Fitting an antibody to a DUF2188 domain-containing protein

This site asks a binder to cover exposed hydrophobic side chains while satisfying the charges and backbone polar groups around them. The target is a DUF2188 domain-containing protein from the bacterial candidate phyla, and the binder is an antibody Fv. Every structure and binding outcome here comes from computation, not experiment.

Target sequence: MKPLETEYKGWTIRVITRSTGRAWSALVEAWPPGKSGDKNAELVPYNTTSQNEKAAQEAGRMAAVRFIDAKTAGDEKPAKK

Starting antibody: VH: EVQLVQSGAELKKPGESLKISCKASGYSDDGFFIVWVRQMPGEGLEWMGSIHPLFEYTRYSLSFEGRVTFSVDKSTTTAYLQWSSLKVSDSAIYYCARLKIIDDKFQTLEPWGQGTLVTVSS VL: DIVMTQSPSSLSASVGDRVTITCRASQSIGNYLNWYQQKPGKAPKVLIYAADERPSGIPSRFSGSGSGSHFTLTISSLQPEDFATYYCQELIYSNRITFGQGTKVEIK

Structure prediction before any mutation:
Amino acid sequence: MKPLETEYKGWTIRVITRSTGRAWSALVEAWPPGKSGDKNAELVPYNTTSQNEKAAQEAGRMAAVRFIDAKTAGDEKPAKK
Amino acid sequence: EVQLVQSGAELKKPGESLKISCKASGYSDDGFFIVWVRQMPGEGLEWMGSIHPLFEYTRYSLSFEGRVTFSVDKSTTTAYLQWSSLKVSDSAIYYCARLKIIDDKFQTLEPWGQGTLVTVSS
Amino acid sequence: DIVMTQSPSSLSASVGDRVTITCRASQSIGNYLNWYQQKPGKAPKVLIYAADERPSGIPSRFSGSGSGSHFTLTISSLQPEDFATYYCQELIYSNRITFGQGTKVEIK
């Protein structure tokens, strides 16, 4: 199983998938621009399962996109609704 | 619901090895990080590190890297904390906790195991 | 890298008092700040997450406020069961967790 590795807004995204037996889960890492290595990885909050590996991988990628958008918006706590 | 049950109290001598356990019970398809926390007598909470049972992904705090080992048994959903050679200064209560994700953004430690008292004395 | 400093380290108060505990982070952590309660001989329990969010089951007398580097936990009317130690905890970097040193609340 190969991790997805991609880029978004200069951040590096890595999505690792594993079967839970009945579903699929993902571990999602993101590196700020210019950072690398395990100690510089930020873990993207993600604990949703998906029915297949491709779906888990895409859900993980989208979680990273949302995480990066929140980090790059300049305000760490947007107004709550 | 998820519960964390830790192994019983330990009375050990300096130089002995020890492996204590944290078993997750209750159904969970989504996996989660298990966090280890030390509390020395009369002291506050110290994060030791984290492990994800499904991915076997580990992170150690700088204070504990090289001093302890985390491991898992995925088949039993059990995390382990291990010392190769105990010191008197390892006497403490050791907690495990689930790193719970809320709204795909916030993270809390909930639930906690009941704690394992480790006493190291000659 | 982040140091979390609580004040006071301990306090004594009477039932019914308003109690305020502060937590300062050595750098901005946004609202990625939790509060935990630990009663003697028990594991900690989450009281507040995201600086000001109260989980289901937590009494409304507990409230949190603040953002950035300065945070408060308030108990509006102290009850006998609130005798405990309170910890703030940051989690802005999910590969690192830091607790404050704790605030022990004693009932007079």

Numbering is sequential along each chain. Antibody residues are marked VH or VL, and unmarked residues belong to the target. Each design is built on and compared with the current lead, initially the starting antibody.

Design 1. VH Phe55, in CDR-H2, lies across target strands, touching Ile16, Thr17, Arg18, Ser25, Ala26 and Leu27. What does VH Phe55Leu do?

Result: It ranks far lower, with no reliable model of the complex. This broad patch probably needs a flat ring that branched leucine cannot mimic.

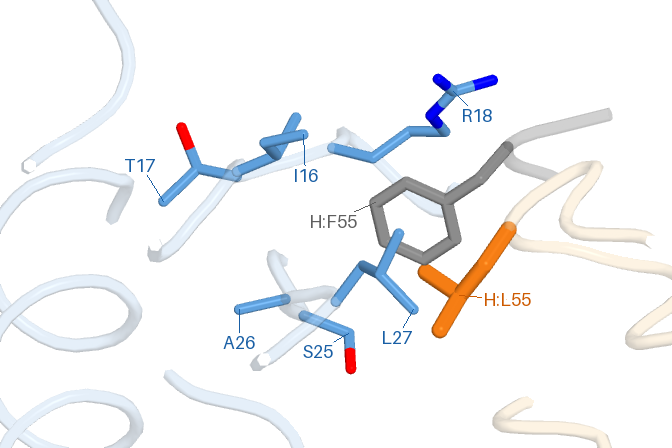
VH Phe55Leu near Ile16, Arg18 and Leu27, with the old side chain gray, the new one orange and target residues blue. In every panel, a dashed line is a polar contact in that particular model; the text goes by what most predictions agree on, which may be fewer bonds.

Design 2. VH Arg59, in CDR-H2, forms a salt bridge with Glu29 and a hydrogen bond to the Asp38 backbone. How does VH Arg59Lys fare?

Result: The mutation is predicted to be harmless, but is not kept. Lysine loses both bonds and only grazes Asp38 and Lys39. A new hydrogen bond from VL Arg96 to the Lys39 backbone may compensate.

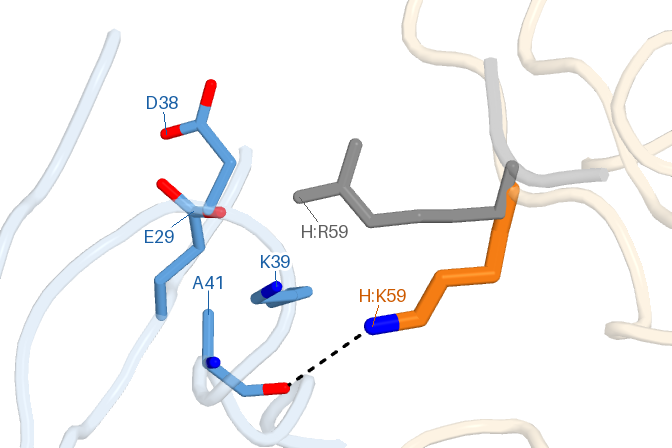
VH Arg59Lys near Glu29, Asp38 and Lys39.

Design 3. VL Asn31, in CDR-L1, rests against Lys77. What follows from VL Asn31Val?

Result: Predicted affinity hardly moves. Valine leaves Lys77 and just brushes Lys80, suggesting that the original contact contributes little.

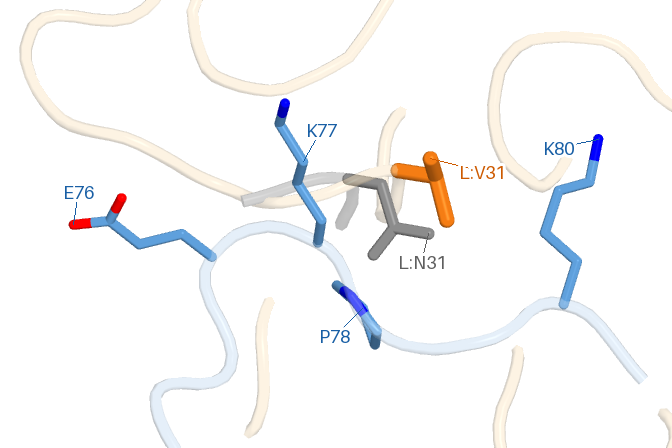
VL Asn31Val near Lys77 and Lys80.

Design 4. What if VL Asn31Asp puts a negative charge at that same Lys77 contact?

Result: It ranks level with the current lead. Aspartate touches Lys77, but the new salt bridge to that lysine comes from VL Glu53. The VH Leu54 backbone also gains a hydrogen bond to Arg18, without evident benefit.

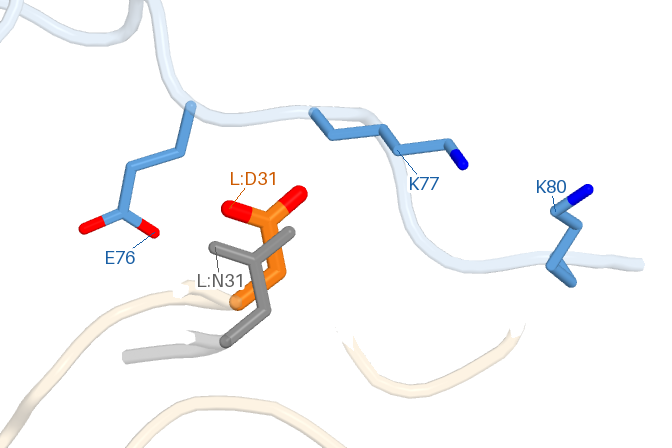
VL Asn31Asp near Glu76, Lys77 and Lys80.

Design 5. VL Ile92, in CDR-L3, scarcely reaches Lys71. Does VL Ile92Leu change anything?

Result: The ranking is essentially unchanged. Leucine makes the same marginal contact, as might be expected of an isomer.

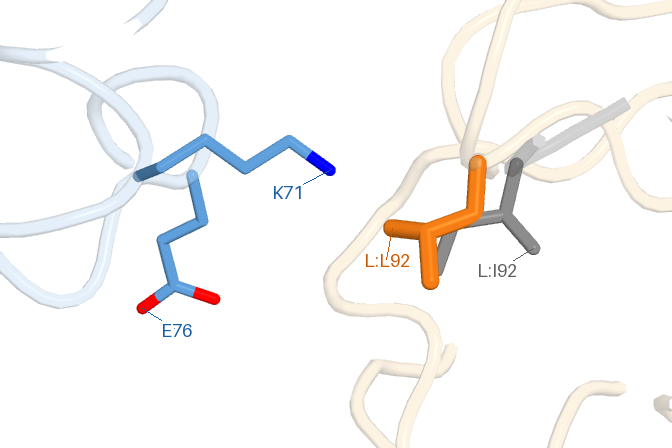
VL Ile92Leu near Lys71 and Glu76.

Design 6. VH Leu54 leans on Arg18, and VH Phe55 covers the strands. In CDR-L3, VL Tyr93 grazes Glu42, while VL Ser94 touches Leu43 and hydrogen-bonds to its backbone. How does VH Leu54Met/Phe55Leu with VL Tyr93Phe/Ser94Asp compare?

Result: It scores far below the current lead, and its placement on the target is uncertain. VH Phe55Leu could account for this alone, so the other mutations cannot be judged.

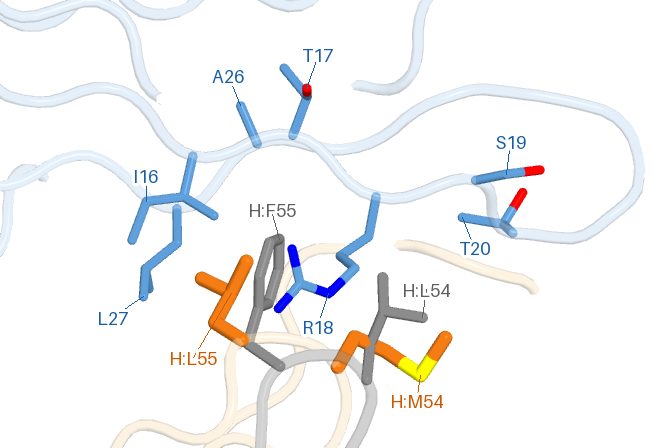
VH Leu54Met/Phe55Leu, overlaid on the earlier pose, near Arg18, Thr20 and Leu27.

Design 7. What happens when VL Ser94Trp replaces the small serine bonded to the Leu43 backbone?

Result: The antibody is predicted to bind more weakly. Tryptophan still touches Leu43 but makes no hydrogen bond there. Its bulk may hinder the loop's close approach.

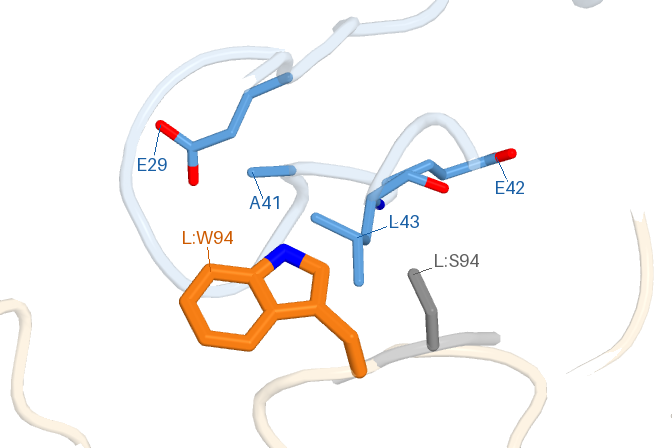
VL Ser94Trp near Ala41, Glu42 and Leu43.

Design 8. In CDR-H3, VH Ile101 contacts Pro45, Tyr46 and Asn47, while VH Asp104 skims Pro45, Asn47, Thr48 and Arg66. VL Asn31 meets Lys77, and VL Ile92 grazes Lys71. What comes of VH Ile101Val/Asp104Ile with VL Asn31Trp/Ile92Arg?

Result: Predicted affinity stays about the same. VH Val101 gives up Tyr46, VH Ile104 meets Arg66, and VL Trp31 covers Lys77 and Pro78. VL Arg92 bonds to Lys71 through its backbone but brings like charges together. That repulsion, and looser contact between VH Arg59 and Asp38, may offset the gains, which include a hydrogen bond from VL Ser28 to Asp75.

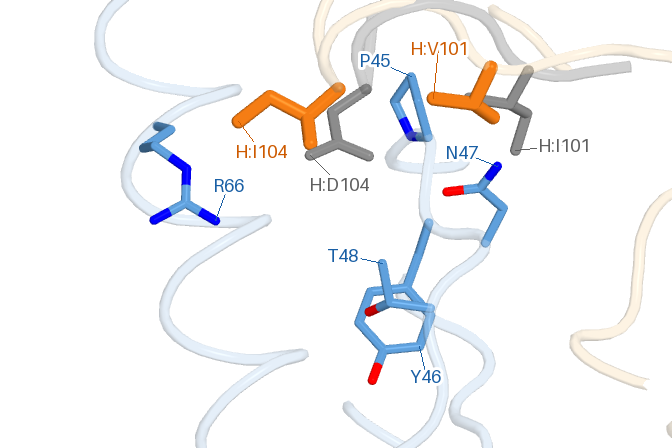
VH Ile101Val/Asp104Ile near Pro45, Asn47 and Arg66.

Design 9. VH Leu54 touches Arg18, VH Arg59 holds Glu29 and Asp38, VL Ile92 skims Lys71, and VL Asn95 bonds to the Ala41 backbone. Where does VH Leu54Met/Arg59Trp with VL Ile92Arg/Asn95Gln rank?

Result: It ranks far lower. VH Met54 shifts to Thr20, and VH Trp59 trades its polar bonds for contact with Leu43. VL Arg92 pairs with Asp75, though close to positive Lys71, and VL Gln95 bonds to the Ala41 and Leu43 backbones. Meanwhile, VH Phe33 loses Leu27 and VH Phe55 loses Thr17. Disturbed central packing may outweigh the new bonds, but no single mutation can be blamed.

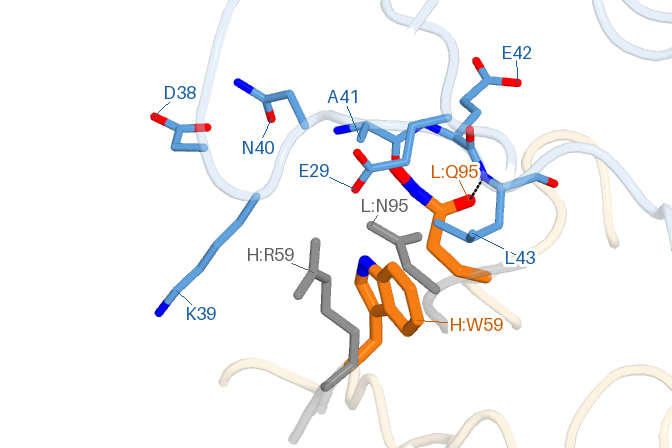
VH Arg59Trp and VL Asn95Gln near Glu29, Asp38, Ala41 and Leu43.

Design 10. What does VH Leu54Tyr do at the CDR-H2 contact with Arg18?

Result: Predicted affinity decreases, although VL Arg96 gains a bond to the Lys39 backbone. Tyrosine settles on Thr20 instead of Arg18, suggesting that leucine better fits the arginine's hydrocarbon stem.

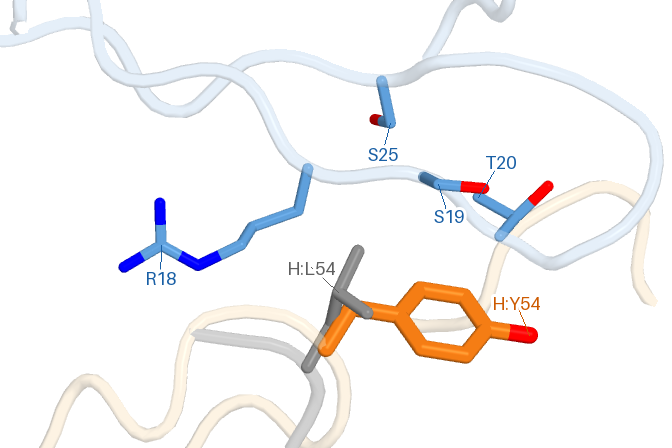
VH Leu54Tyr near Arg18 and Thr20.

Design 11. VH Phe32, in CDR-H1, has no consistent contact with the target. What does VH Phe32His do?

Result: Predicted affinity increases, and this becomes the current lead. Histidine sits against Asn47 and hydrogen-bonds to it. The likely advantage is a ring with nitrogens that can pair with an amide.

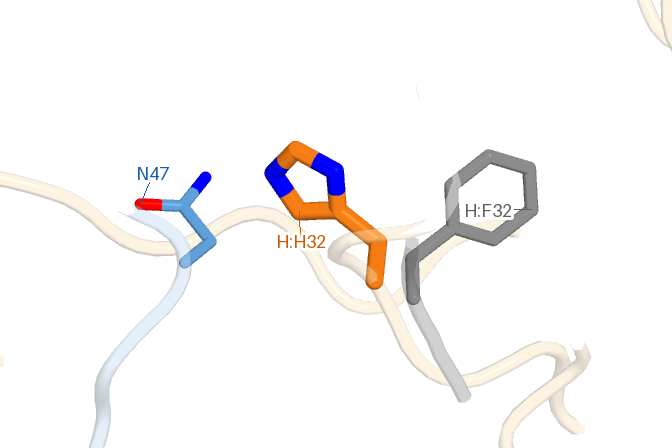
VH Phe32His near Asn47.

Design 12. VH Ser28, in CDR-H1, lacks a regular partner, whereas VH Leu54, VH Phe55 and VH Arg59 engage Arg18, the strand surface and Glu29. How does VH Ser28Trp/Leu54Trp/Phe55Tyr/Arg59Ile fare?

Result: It scores far below the current lead and yields no dependable binding geometry. Remodelling so much of CDR-H2 is a plausible cause, but the effects cannot be separated.

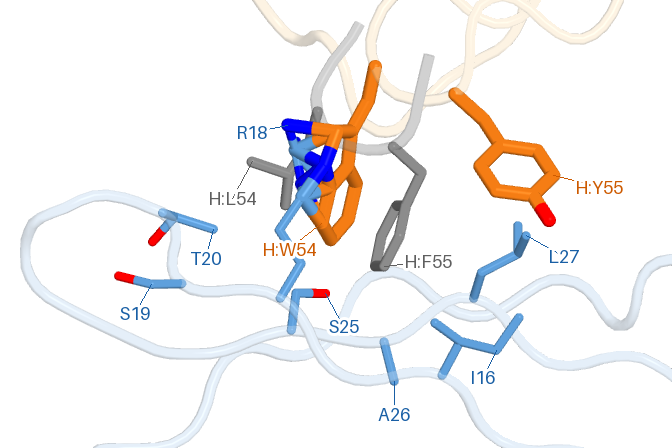
VH Leu54Trp/Phe55Tyr near Ile16, Arg18 and Leu27.

Design 13. VH Tyr57, in CDR-H2, contacts Leu27, Glu29 and Leu43, with a hydrogen bond to Glu29. What follows from VH Tyr57His?

Result: It is predicted to be harmless, but is not adopted. Of those partners, histidine keeps only Leu27. Renewed contact between VH Phe55 and Ser25 may partly compensate.

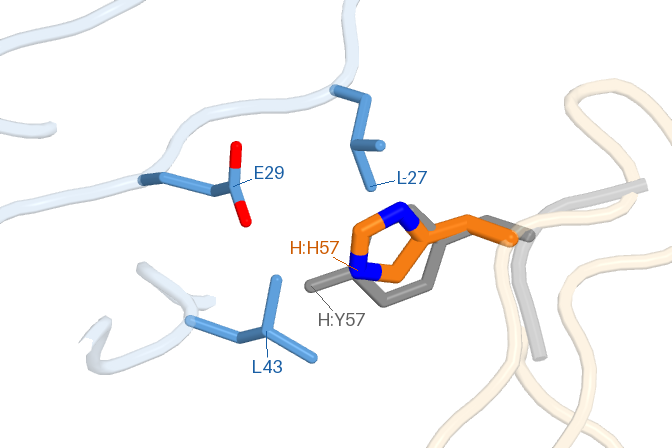
VH Tyr57His near Leu27, Glu29 and Leu43.

Design 14. In the current lead, the VL Ile92 backbone hydrogen-bonds to Lys71. How does VL Ile92Phe compare?

Result: The two rank about equally. The bond persists, probably because it depends little on the side chain.

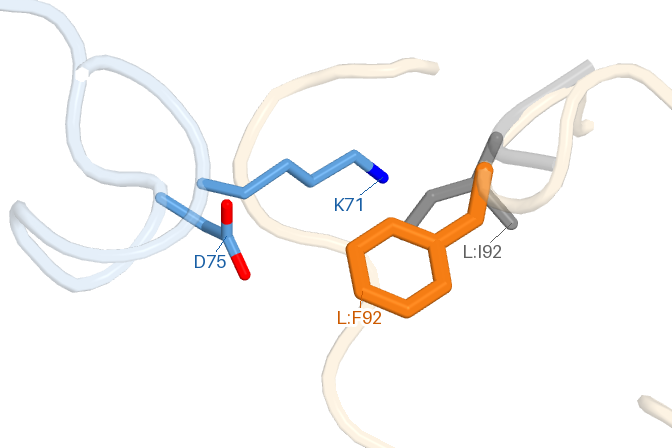
VL Ile92Phe near Lys71 and Asp75.

Design 15. VH Ser28 makes no lasting target contact. What happens with the larger side chain of VH Ser28Phe?

Result: Predicted affinity holds steady. Phenylalanine finds no partner either, so this position seems to lie outside the interface.

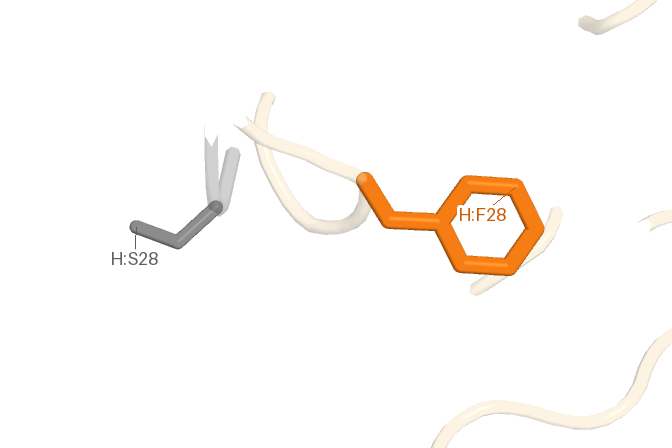
VH Ser28Phe, with the earlier antibody overlaid on the new pose.

Design 16. VH Gly31, in CDR-H1, grazes Tyr46 and Asn47, and VH Ile101 spans Pro45 to Asn47. VL Gly30, in CDR-L1, has no stable partner, while VL Ile92 bonds to Lys71. What comes of VH Gly31Asn/Ile101Val with VL Gly30Lys/Ile92Phe?

Result: This design ranks higher, and all four mutations enter the current lead. VH Asn31 hydrogen-bonds to Ser25 and the Asn47 and Thr48 backbones, and VL Lys30 to the backbones of Ala70 and Lys71 in a helix. VH Val101 drops Tyr46, while VL Phe92 adds packing against Lys71. The new polar bonds are a plausible explanation, since VL Ile92Phe alone is neutral, but neither glycine replacement is tested separately.

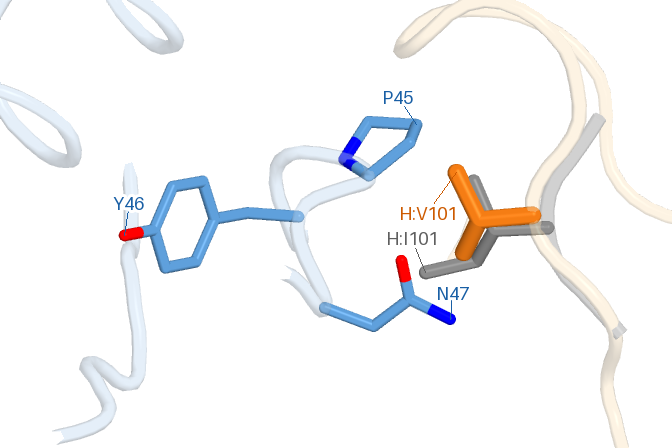
VH Ile101Val near Pro45, Tyr46 and Asn47.

Design 17. VL Ser94 still touches Leu43 and bonds to its backbone. What does VL Ser94Gly do?

Result: The antibody is predicted to bind more tightly, and the mutation is kept. Glycine barely reaches Leu43, so its own contacts do not explain the gain. Its small size and flexibility may let the loop settle: neighbouring VL Tyr93 makes a backbone-to-backbone hydrogen bond with Leu43 in this model.

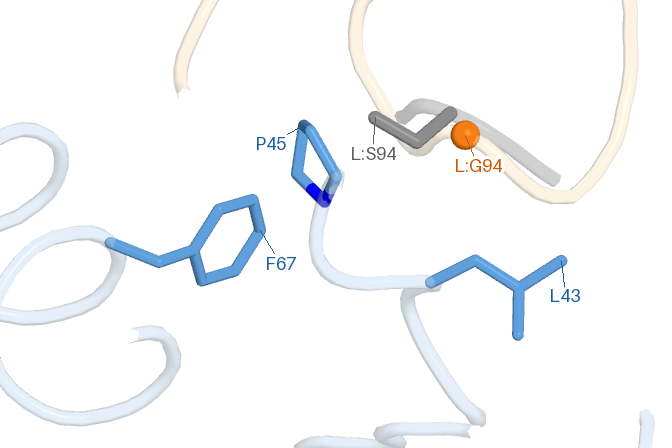
VL Ser94Gly near Leu43, Pro45 and Phe67.

Design 17 is the best overall. Carrying VH Gly31Asn/Phe32His/Ile101Val and VL Gly30Lys/Ile92Phe/Ser94Gly, it scores far above the starting antibody, with a confidently predicted interface.

Final antibody: VH: EVQLVQSGAELKKPGESLKISCKASGYSDDNHFIVWVRQMPGEGLEWMGSIHPLFEYTRYSLSFEGRVTFSVDKSTTTAYLQWSSLKVSDSAIYYCARLKVIDDKFQTLEPWGQGTLVTVSS VL: DIVMTQSPSSLSASVGDRVTITCRASQSIKNYLNWYQQKPGKAPKVLIYAADERPSGIPSRFSGSGSGSHFTLTISSLQPEDFATYYCQELFYGNRITFGQGTKVEIK

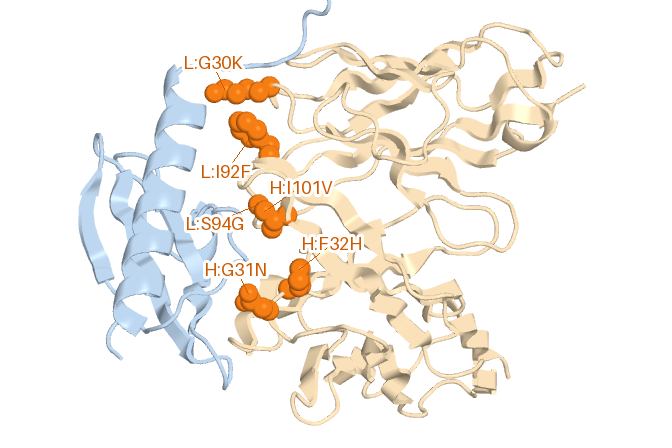
The final complex, with the target pale blue, the antibody pale orange and changed side chains as orange spheres.

The predictions favor a hydrophobic centre: VH Phe55 across the strands, VH Leu54 on Arg18, VH Phe33 against Leu27 and Leu43, and an aliphatic side chain at VH 101 on Pro45. VH Tyr57 and VH Arg59 engage Glu29, though they individually tolerate histidine and lysine, respectively.

Around that centre, the models favor hydrogen-bonding side chains at VH 31 and VH 32 facing Asn47, and glycine at VL 94 beside Leu43. Lysine at VL 30 reaches the helix backbone, although its support, like that for VH Asn31, comes only from a combination. The substitutions tried alone at VH 28, VL 31 and VL 92 offer little. The predictions argue against removing the ring at VH 55, adding bulky aromatics at VH 54 or VL 94, and changing several CDR-H2 contacts at once.